# Reading a minibinder's interface with a bacterial MIF-related protein

A phenylalanine on a helix is the most distinctive residue of this site, an aromatic ring among valines, a leucine and an isoleucine, with polar side chains around them. The target is a phenylpyruvate tautomerase MIF-related protein from Gammaproteobacteria, possibly just one domain of it.

Target sequence: MPFITFKTNLTLTADQVEQLKSGFGKVIEFVPYKSEQSLMIDFHDQVNLYLKGDNRDSMAYLRIAVFGNPTHQGYAELSHVVTQLISQILHISPQHIYIQYKDIPSWAVAGMFFESNIC

Starting binder, a 70-residue minibinder: DLLKDYFLLPLDYGSKEDKAWMLNVFRKKNGKREPLRTVISKDGRQAKDLSDEEIKKIAEEAIKEAEAEQ

The two are predicted to dock like this:
């Protein structure tokens, strides 16, 4: 039940979206019990992004929302590979790629409610 | 085995017309997989076209280079 929000100031081609979608689908498996079958991705291009007060360089911001992974297993691996994929597909410097992870305590899919019980 | 302490992940990142692959090399340490090196290639192949022996050689060279930089 992961959800990826992807934002870039670049204009994405259809091929680039397909390449990113396929790459993210494979590497989400670093997160325990997650696969492309439960992954949703939201692509936003031409976003007005500033980093260090500047917008002249290409850049990307990702939010990866995950249910049921409170120990953050696989995030180091996922962060590295997602950064490499974006850098190679979009030619964005790794220093201009930011990833935020969100622990989601409750989720619903197909009308079924799921809640993390952390004591 | 030189590679027992490493995790290797080959991935495709090219297009239908301009195929490309990368090999992600991680060092296993204290139950974690730490990123070490990523080998980039645009040789017209997909990751599945690499044999296990070829992947091993590429990984060994990448590890050697990374260690030499320290």
């Amino acid at each position: 039940m992961p959800f990826i929000t992807f934002k870039t100031n670049l204009t994405l081609t259809a091929d680039q979206v397909e390449q990113l979608k396929s790459g993210f689908g494979k590497v989400i498996e670093f997160v325990p019990y997650k696969s492309e079958q439960s992954l949703m991705i939201d692509f936003h291009d031409q976003v007005n992004l500033y980093l260090k007060g500047d917008n002249r360089d290409s850049m990307a911001y990702l939010r990866i929302a995950v249910f049921g992974n409170p120990t953050h297993q696989g995030y180091a691996e996922l962060s590295h590979v997602v950064t490499q994929l974006i850098s190679q597909i979009l030619h964005i410097s790794p220093q201009h790629i930011y990833i935020q992870y969100k622990d989601i305590p409750s989720w619903a899919v197909a009308g079924m409610f799921f809640e993390s019980n952390i004591c | 085995d030189l590679l027992k302490d490493y995790f290797l992940l080959p991935l495709d990142y090219g297009s239908k017309e301009d195929k490309a692959w990368m090999l992600n090399v991680f060092r296993k340490k204290n139950g974690k997989r730490e990123p070490l090196r990523t080998v980039i290639s645009k040789d017209g192949r997909q990751a599945k076209d690499l044999s296990d022996e070829e992947i091993k050689k590429i990984a060994e060279e990448a590890i050697k280079e990374a260690e030499a930089e320290q």

Every structure and change in binding described here is computed, not measured.

The binder lays three strands against the target's helices. The first brings Phe7 and Leu9 to the target's Phe30, and Leu11 to its Lys26, Val27 and Leu85. The second presents Met22, Asn24 and Phe26, and the third Arg33, Pro35, Thr38 and Ile40. Each step makes one or more replacements in the binder and is compared with the incumbent, the best design so far.

## The second and third strands

Q: How does the variant with lysine in place of Ile40 fare against the starting design?

A: It is predicted to fare worse. Ile40 rests against the target's Gln88, whereas the lysine variant has no reliable modelled pose. Losing a branched, strand-friendly side chain may matter in this setting, but there are no new contacts to confirm it.

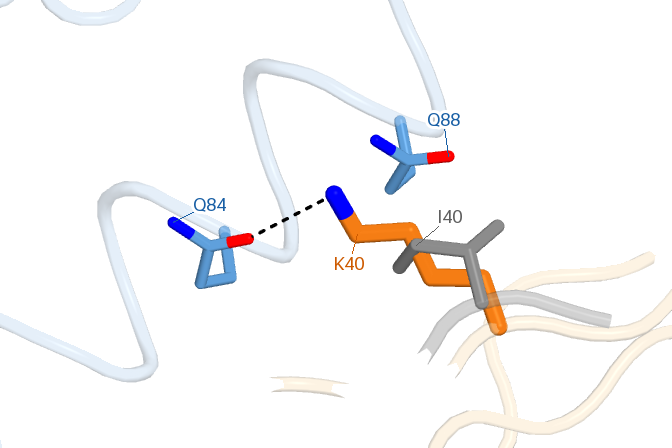
Lysine in place of Ile40 near the target's Gln84 and Gln88, with the old side chain gray, the new one orange and target residues blue. Throughout, dashed lines are the polar contacts of just the one model drawn; the text follows the consensus of the predictions, so the two can differ.

Q: Is phenylalanine in place of Asn24 a predicted gain or loss for binding?

A: Seemingly a gain, and this variant becomes the incumbent. Asparagine touches only the target's Val81, while the ring also reaches His80 and Gln84. Covering more helix with nonpolar surface probably outweighs what disappears elsewhere: the binder's Met22 leaves Gln84, and its Thr38 loses a hydrogen bond to His80.

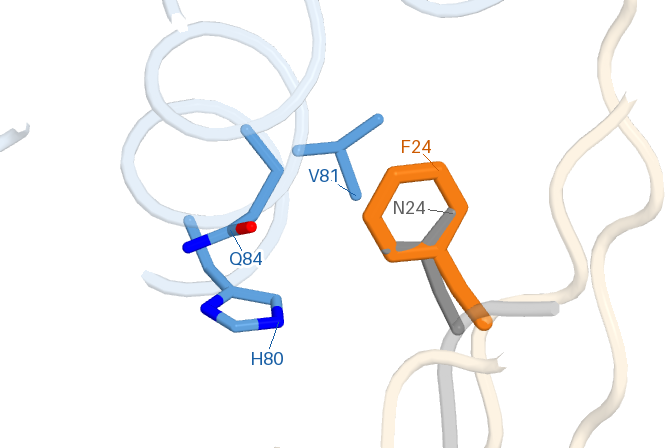
Phenylalanine in place of Asn24, with the target's His80, Val81 and Gln84.

Q: With lysine in place of Arg33 and isoleucine in place of Thr38, is the binder a weaker or stronger predicted partner?

A: Much weaker, it appears. Arg33 lies against the target's Phe30 and forms a salt bridge with Glu77, while Thr38 only grazes His80. The variant cannot be placed with confidence. Lysine keeps the charge but lacks arginine's flat end, a possible cause, though this step cannot separate the two replacements.

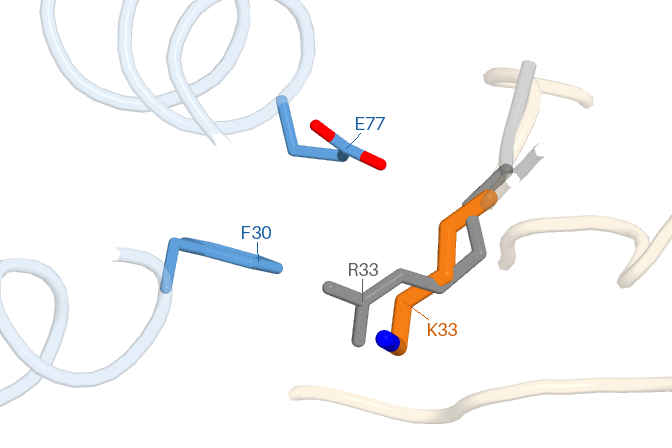
Lysine in place of Arg33, with the target's Phe30 and Glu77.

Q: Could alanine in place of Pro35 give the binder a tighter modelled hold?

A: No, the predicted hold stays similar, and proline is kept. Both residues touch the target's His80, and the binder's Thr38 regains its hydrogen bond there. A small nonpolar side chain seems sufficient.

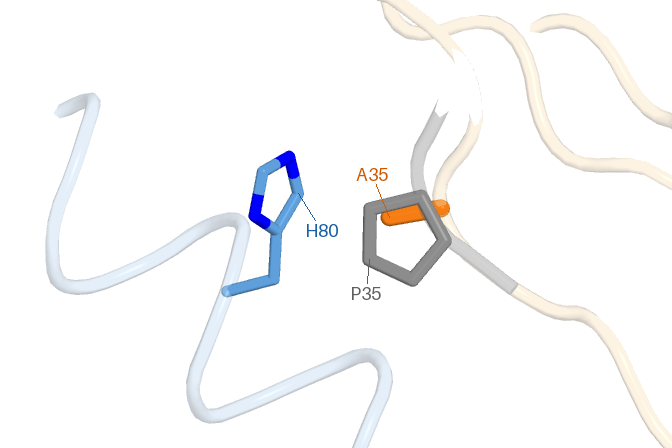
Alanine in place of Pro35, beside the target's His80.

Q: How does leucine in place of Phe24 compare with the incumbent?

A: It is expected to fare worse. Leucine still meets the target's Val81 and Gln84 but loses His80, and the return of the binder's Met22 to Gln84 does not compensate. Greasiness alone seems less useful than the ring's reach.

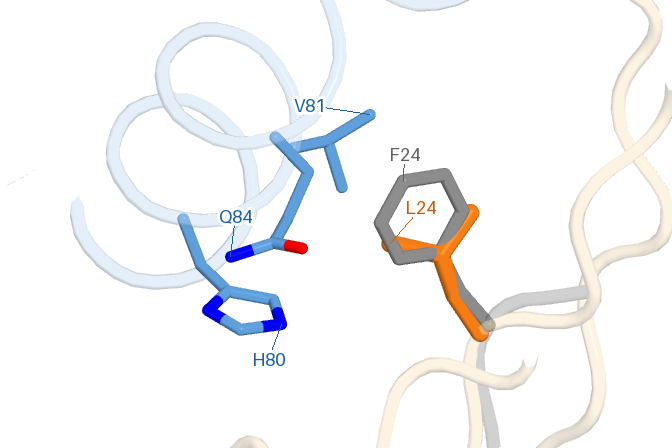
Leucine in place of Phe24, with the target's His80, Val81 and Gln84.

## The first strand, its loop and the neighbouring rings

Q: Would you expect phenylalanine in place of Tyr13 to be a gain or a loss?

A: A loss, by prediction. Tyrosine lies against the target's Gln88 and Ile89, but phenylalanine sits by its Gln19 and Ser22. The first strand shifts too: Leu9 trades the target's Phe30 and Val81 for Val27, and Pro10 meets Lys26 as Leu11 leaves it. The hydroxyl may help seat the loop, although no hydrogen bond is seen that would explain this.

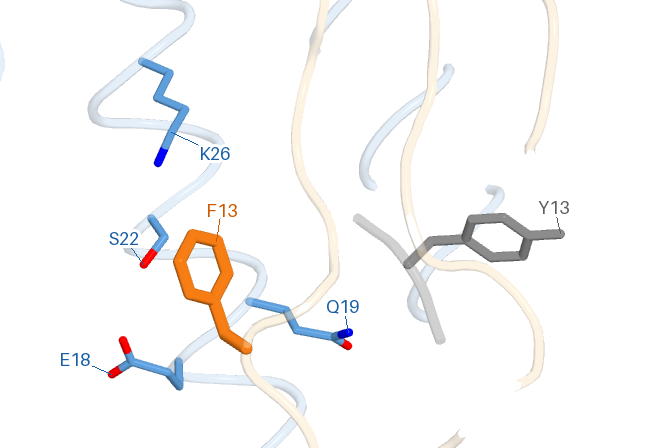
Phenylalanine in place of Tyr13 near the target's Gln19, Ser22 and Lys26, with the old binder laid onto the new pose.

Q: Does glycine in place of Phe24 make a weaker or stronger partner in the model?

A: Far weaker, it appears, with no trustworthy pose. Nothing remains of the ring that covers the target's His80, Val81 and Gln84. Glycine's flexibility may also unsettle the strand.

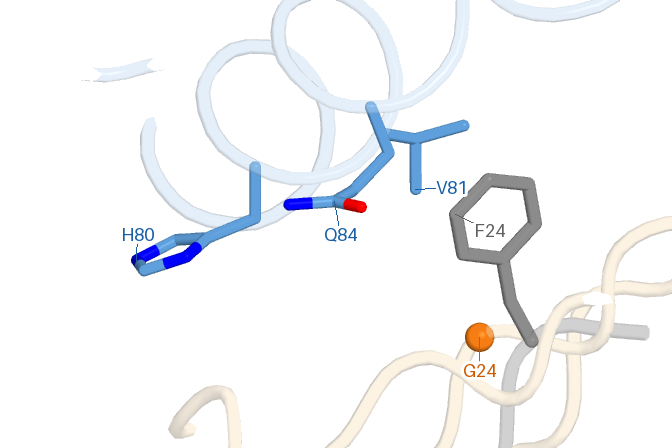
Glycine in place of Phe24, facing the target's His80, Val81 and Gln84.

Q: Could asparagine in place of Leu9, together with glutamine in place of Arg33, tighten the predicted hold?

A: No, the modelled hold is far looser, and the pose is uncertain. In the incumbent, Leu9 touches the target's Phe30 and Val81, and Arg33 meets Phe30 and Glu77. One replacement brings a polar amide to nonpolar surface and the other removes a salt bridge's positive charge. Either or both could be responsible.

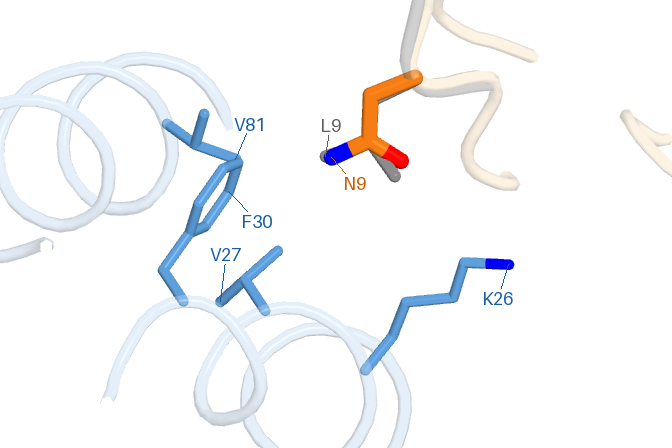
Asparagine in place of Leu9 near the target's Val27, Phe30 and Val81, with the variant laid onto the earlier design's pose.

Q: How does the binder fare with methionine in place of Leu11?

A: About equally, as computed, so leucine stays. Methionine keeps the contacts with the target's Lys26, Val27 and Leu85 and adds Gly23, while the binder's Thr38 again hydrogen-bonds to His80. Either nonpolar chain seems to fill this spot adequately; extra contacts need not mean improvement.

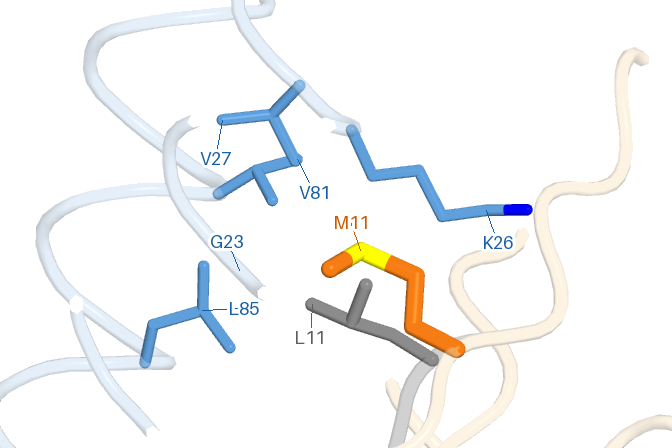
Methionine in place of Leu11, among the target's Gly23, Lys26, Val27 and Leu85.

Q: Is serine in place of Leu11 an expected gain or loss for binding?

A: Seemingly a large loss, and no dependable pose emerges. Serine is probably too short and polar to cover the target's Val27, Leu85 and the carbon chain of Lys26 as leucine does.

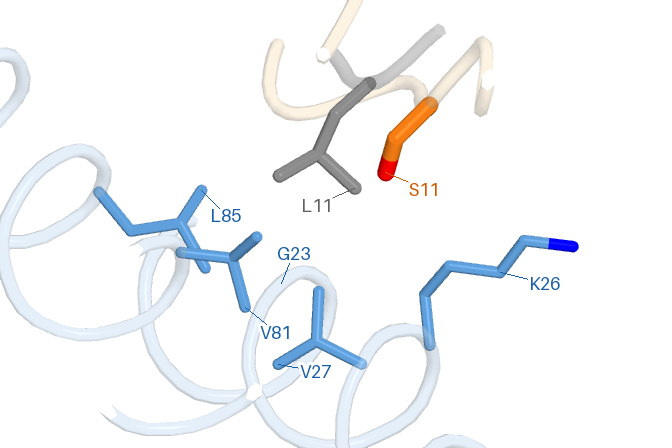
Serine in place of Leu11, with the target's Lys26, Val27 and Leu85.

Q: Is the variant with serine in place of Phe24 a weaker or stronger partner?

A: Much weaker, the prediction suggests, again without a settled pose. Serine is less flexible than glycine yet also does badly, which points to the missing bulk over the target's His80, Val81 and Gln84.

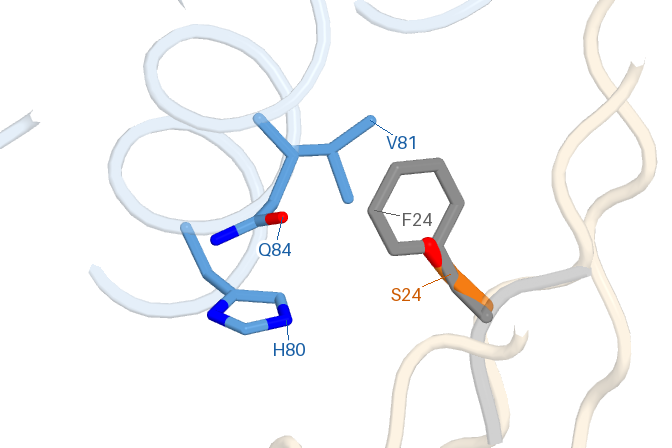
Serine in place of Phe24, facing the target's His80, Val81 and Gln84.

Q: Could tyrosine in place of Phe26 give a tighter hold?

A: No, the predicted hold is much looser, and the variant finds no convincing position. The binder's Phe26 nestles among the target's Phe30, Glu77, His80 and Val81. An added hydroxyl may crowd this space, or be buried without a hydrogen-bond partner.

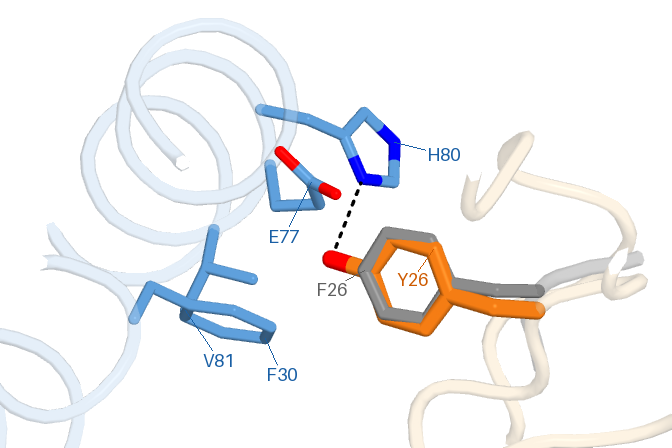
Tyrosine in place of Phe26, amid the target's Phe30, Glu77, His80 and Val81.

Q: How does glutamate in place of Leu11 fare against the incumbent?

A: Far worse in the model, which yields no reliable pose. The target's Lys26 might seem to invite an acid, but leucine also touches Val27 and Leu85, where burying a charge is likely costly. Together with methionine and serine, this suggests a need for nonpolar bulk.

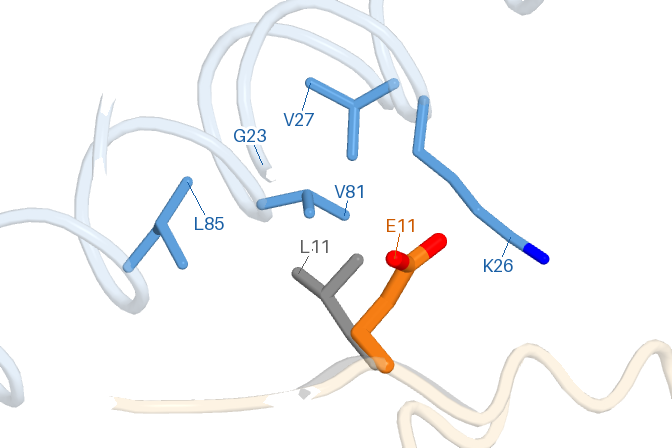
Glutamate in place of Leu11 near the target's Lys26, Val27 and Leu85, with the variant laid onto the earlier design's pose.

## Around the target's glutamines and the binder's outer strands

Q: Is glutamine in place of Thr38 a gain or a loss for predicted binding?

A: Seemingly a loss. Threonine hardly reaches the target's His80, while glutamine lies against Gln84 and hydrogen-bonds to it, so the contacts do not explain the result. Perhaps the strand prefers a side chain that branches next to the backbone, as threonine does.

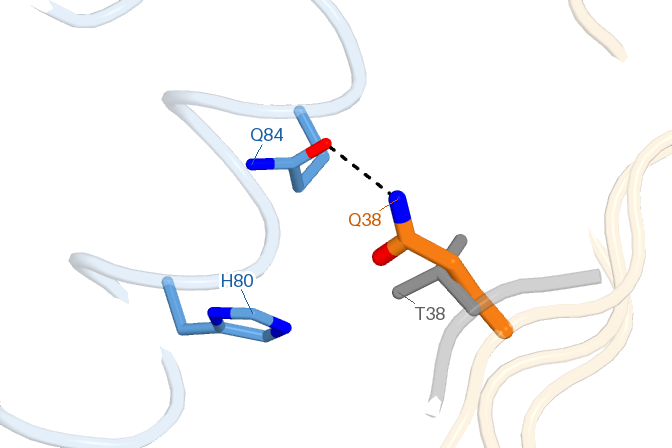
Glutamine in place of Thr38, with the target's His80 and Gln84.

Q: Do tyrosine in place of Leu9 and lysine in place of Ile40 make a weaker or stronger partner?

A: Stronger, by prediction, and both pass into the new incumbent. Tyrosine keeps leucine's contacts with the target's Phe30 and Val81 and adds Val27, while lysine rests on Gln88 as isoleucine does. The binder's Met22 regains Gln84, but its Phe26 and Arg33 leave Phe30, and the salt bridge to Glu77 goes.

The same lysine does worse alone in the starting design, which makes tyrosine a tempting explanation. However, tyrosine is never tried alone and the background has changed, so the credit belongs to the pair.

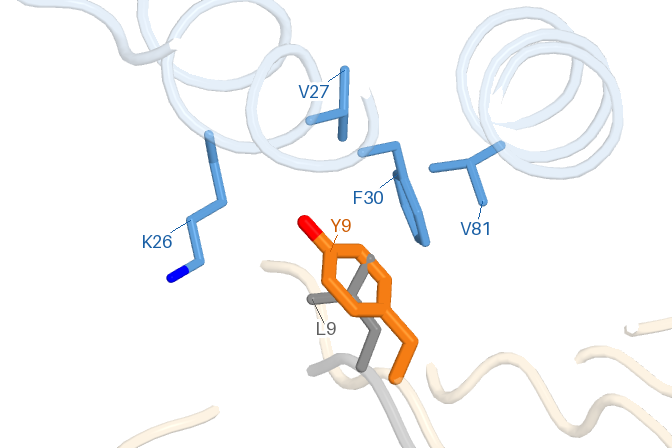
Tyrosine in place of Leu9, with the target's Val27, Phe30 and Val81.

Q: Could aspartate in place of Tyr13, with serine in place of Pro35, tighten the hold?

A: No, the computed hold is far looser, with no clear pose. The variant gives up the ring that covers the target's Gln88 and Ile89 and puts a polar group where proline meets His80. Earlier steps show position 13 to be sensitive and position 35 to accept alanine, so aspartate is the likelier cause, though this is unproven.

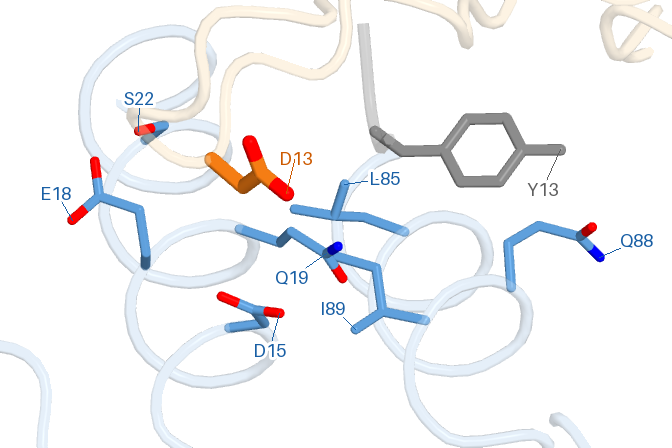
Aspartate in place of Tyr13 near the target's Leu85, Gln88 and Ile89, with the variant laid onto the earlier design's pose.

Q: How does isoleucine in place of Thr38 fare as a single replacement?

A: It is predicted to fare better, and it joins the incumbent. Where threonine just brushes the target's His80, isoleucine settles against Gln84, and the binder's Ser15 now touches Gln19. Unlike glutamine, isoleucine keeps threonine's branching and is wholly nonpolar, which may explain the difference. This also casts suspicion on the lysine at position 33 in the earlier pair, albeit in a different background.

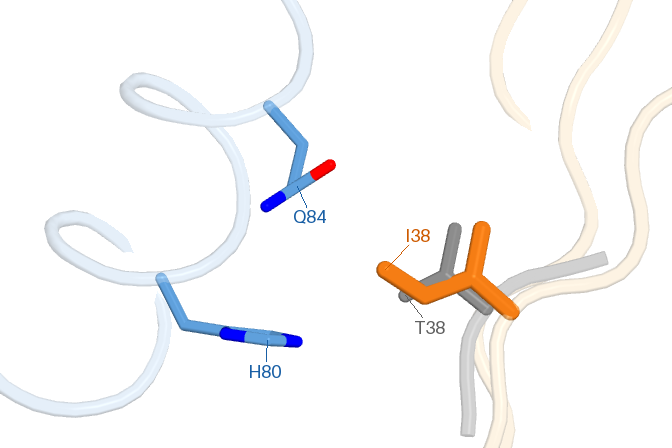
Isoleucine in place of Thr38, with the target's His80 and Gln84.

Q: Is lysine in place of Glu17 a predicted gain or loss?

A: Seemingly neither; it is a wash, and glutamate stays. Glu17 sits near the like charge of the target's Asp15. Lysine removes that pairing but makes no lasting contact, and the binder's Tyr13 loses touch with Ile89. The repulsion may count for little on a loop open to water.

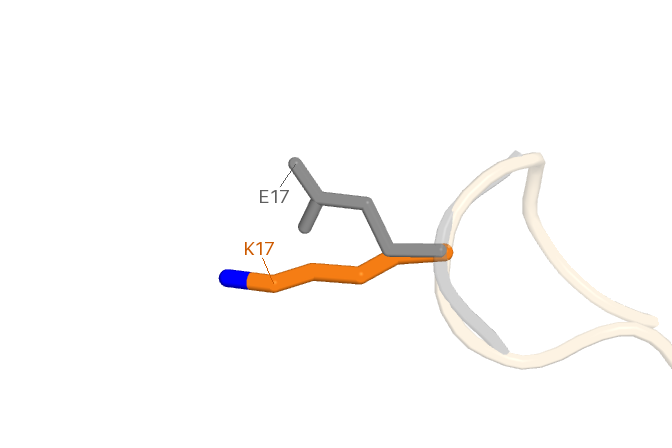
Lysine in place of Glu17, with no target residue close enough to be drawn.

## The whole interface

The best design carries tyrosine in place of Leu9, phenylalanine in place of Asn24, isoleucine in place of Thr38 and lysine in place of Ile40. It is predicted to bind far better than the starting design, and its interface is modelled with confidence.

Final sequence: DLLKDYFLYPLDYGSKEDKAWMLFVFRKKNGKREPLRIVKSKDGRQAKDLSDEEIKKIAEEAIKEAEAEQ

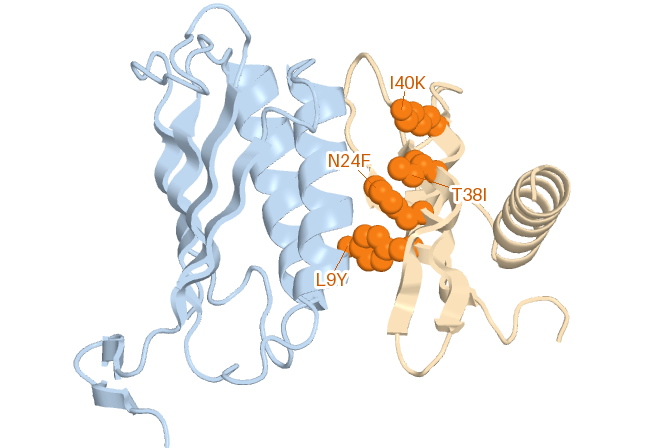
The final complex, with the target pale blue, the binder pale orange and the side chains that differ from the start as orange spheres.

## What this target wants

The predictions favor broad nonpolar cover of the helices. On the binder's second strand, that means phenylalanine at 24, over the target's His80, Val81 and Gln84, and at 26, against Glu77, His80 and Val81. On the first strand, Phe7 and Tyr9 meet the target's Phe30, and position 11 needs leucine or methionine against Val27 and Leu85. The adjoining loop does best with tyrosine at 13, by the target's Gln88 and Ile89.

On the third strand, the predictions favor isoleucine at 38 and accept proline or alanine at 35. Lys40 has support only alongside Tyr9. Arg33 is prudent to keep, although it is never replaced alone and its salt bridge is absent from the best design.

The replacements to avoid, on these predictions, are smaller side chains at 24, small polar or acidic ones at 11, glutamine at 38, an added hydroxyl at 26 and loss of the hydroxyl at 13. Reversing the charge at 17 brings no expected benefit. Across the site, well-fitted nonpolar and aromatic side chains appear to matter more than an extra hydrogen bond or charge pair.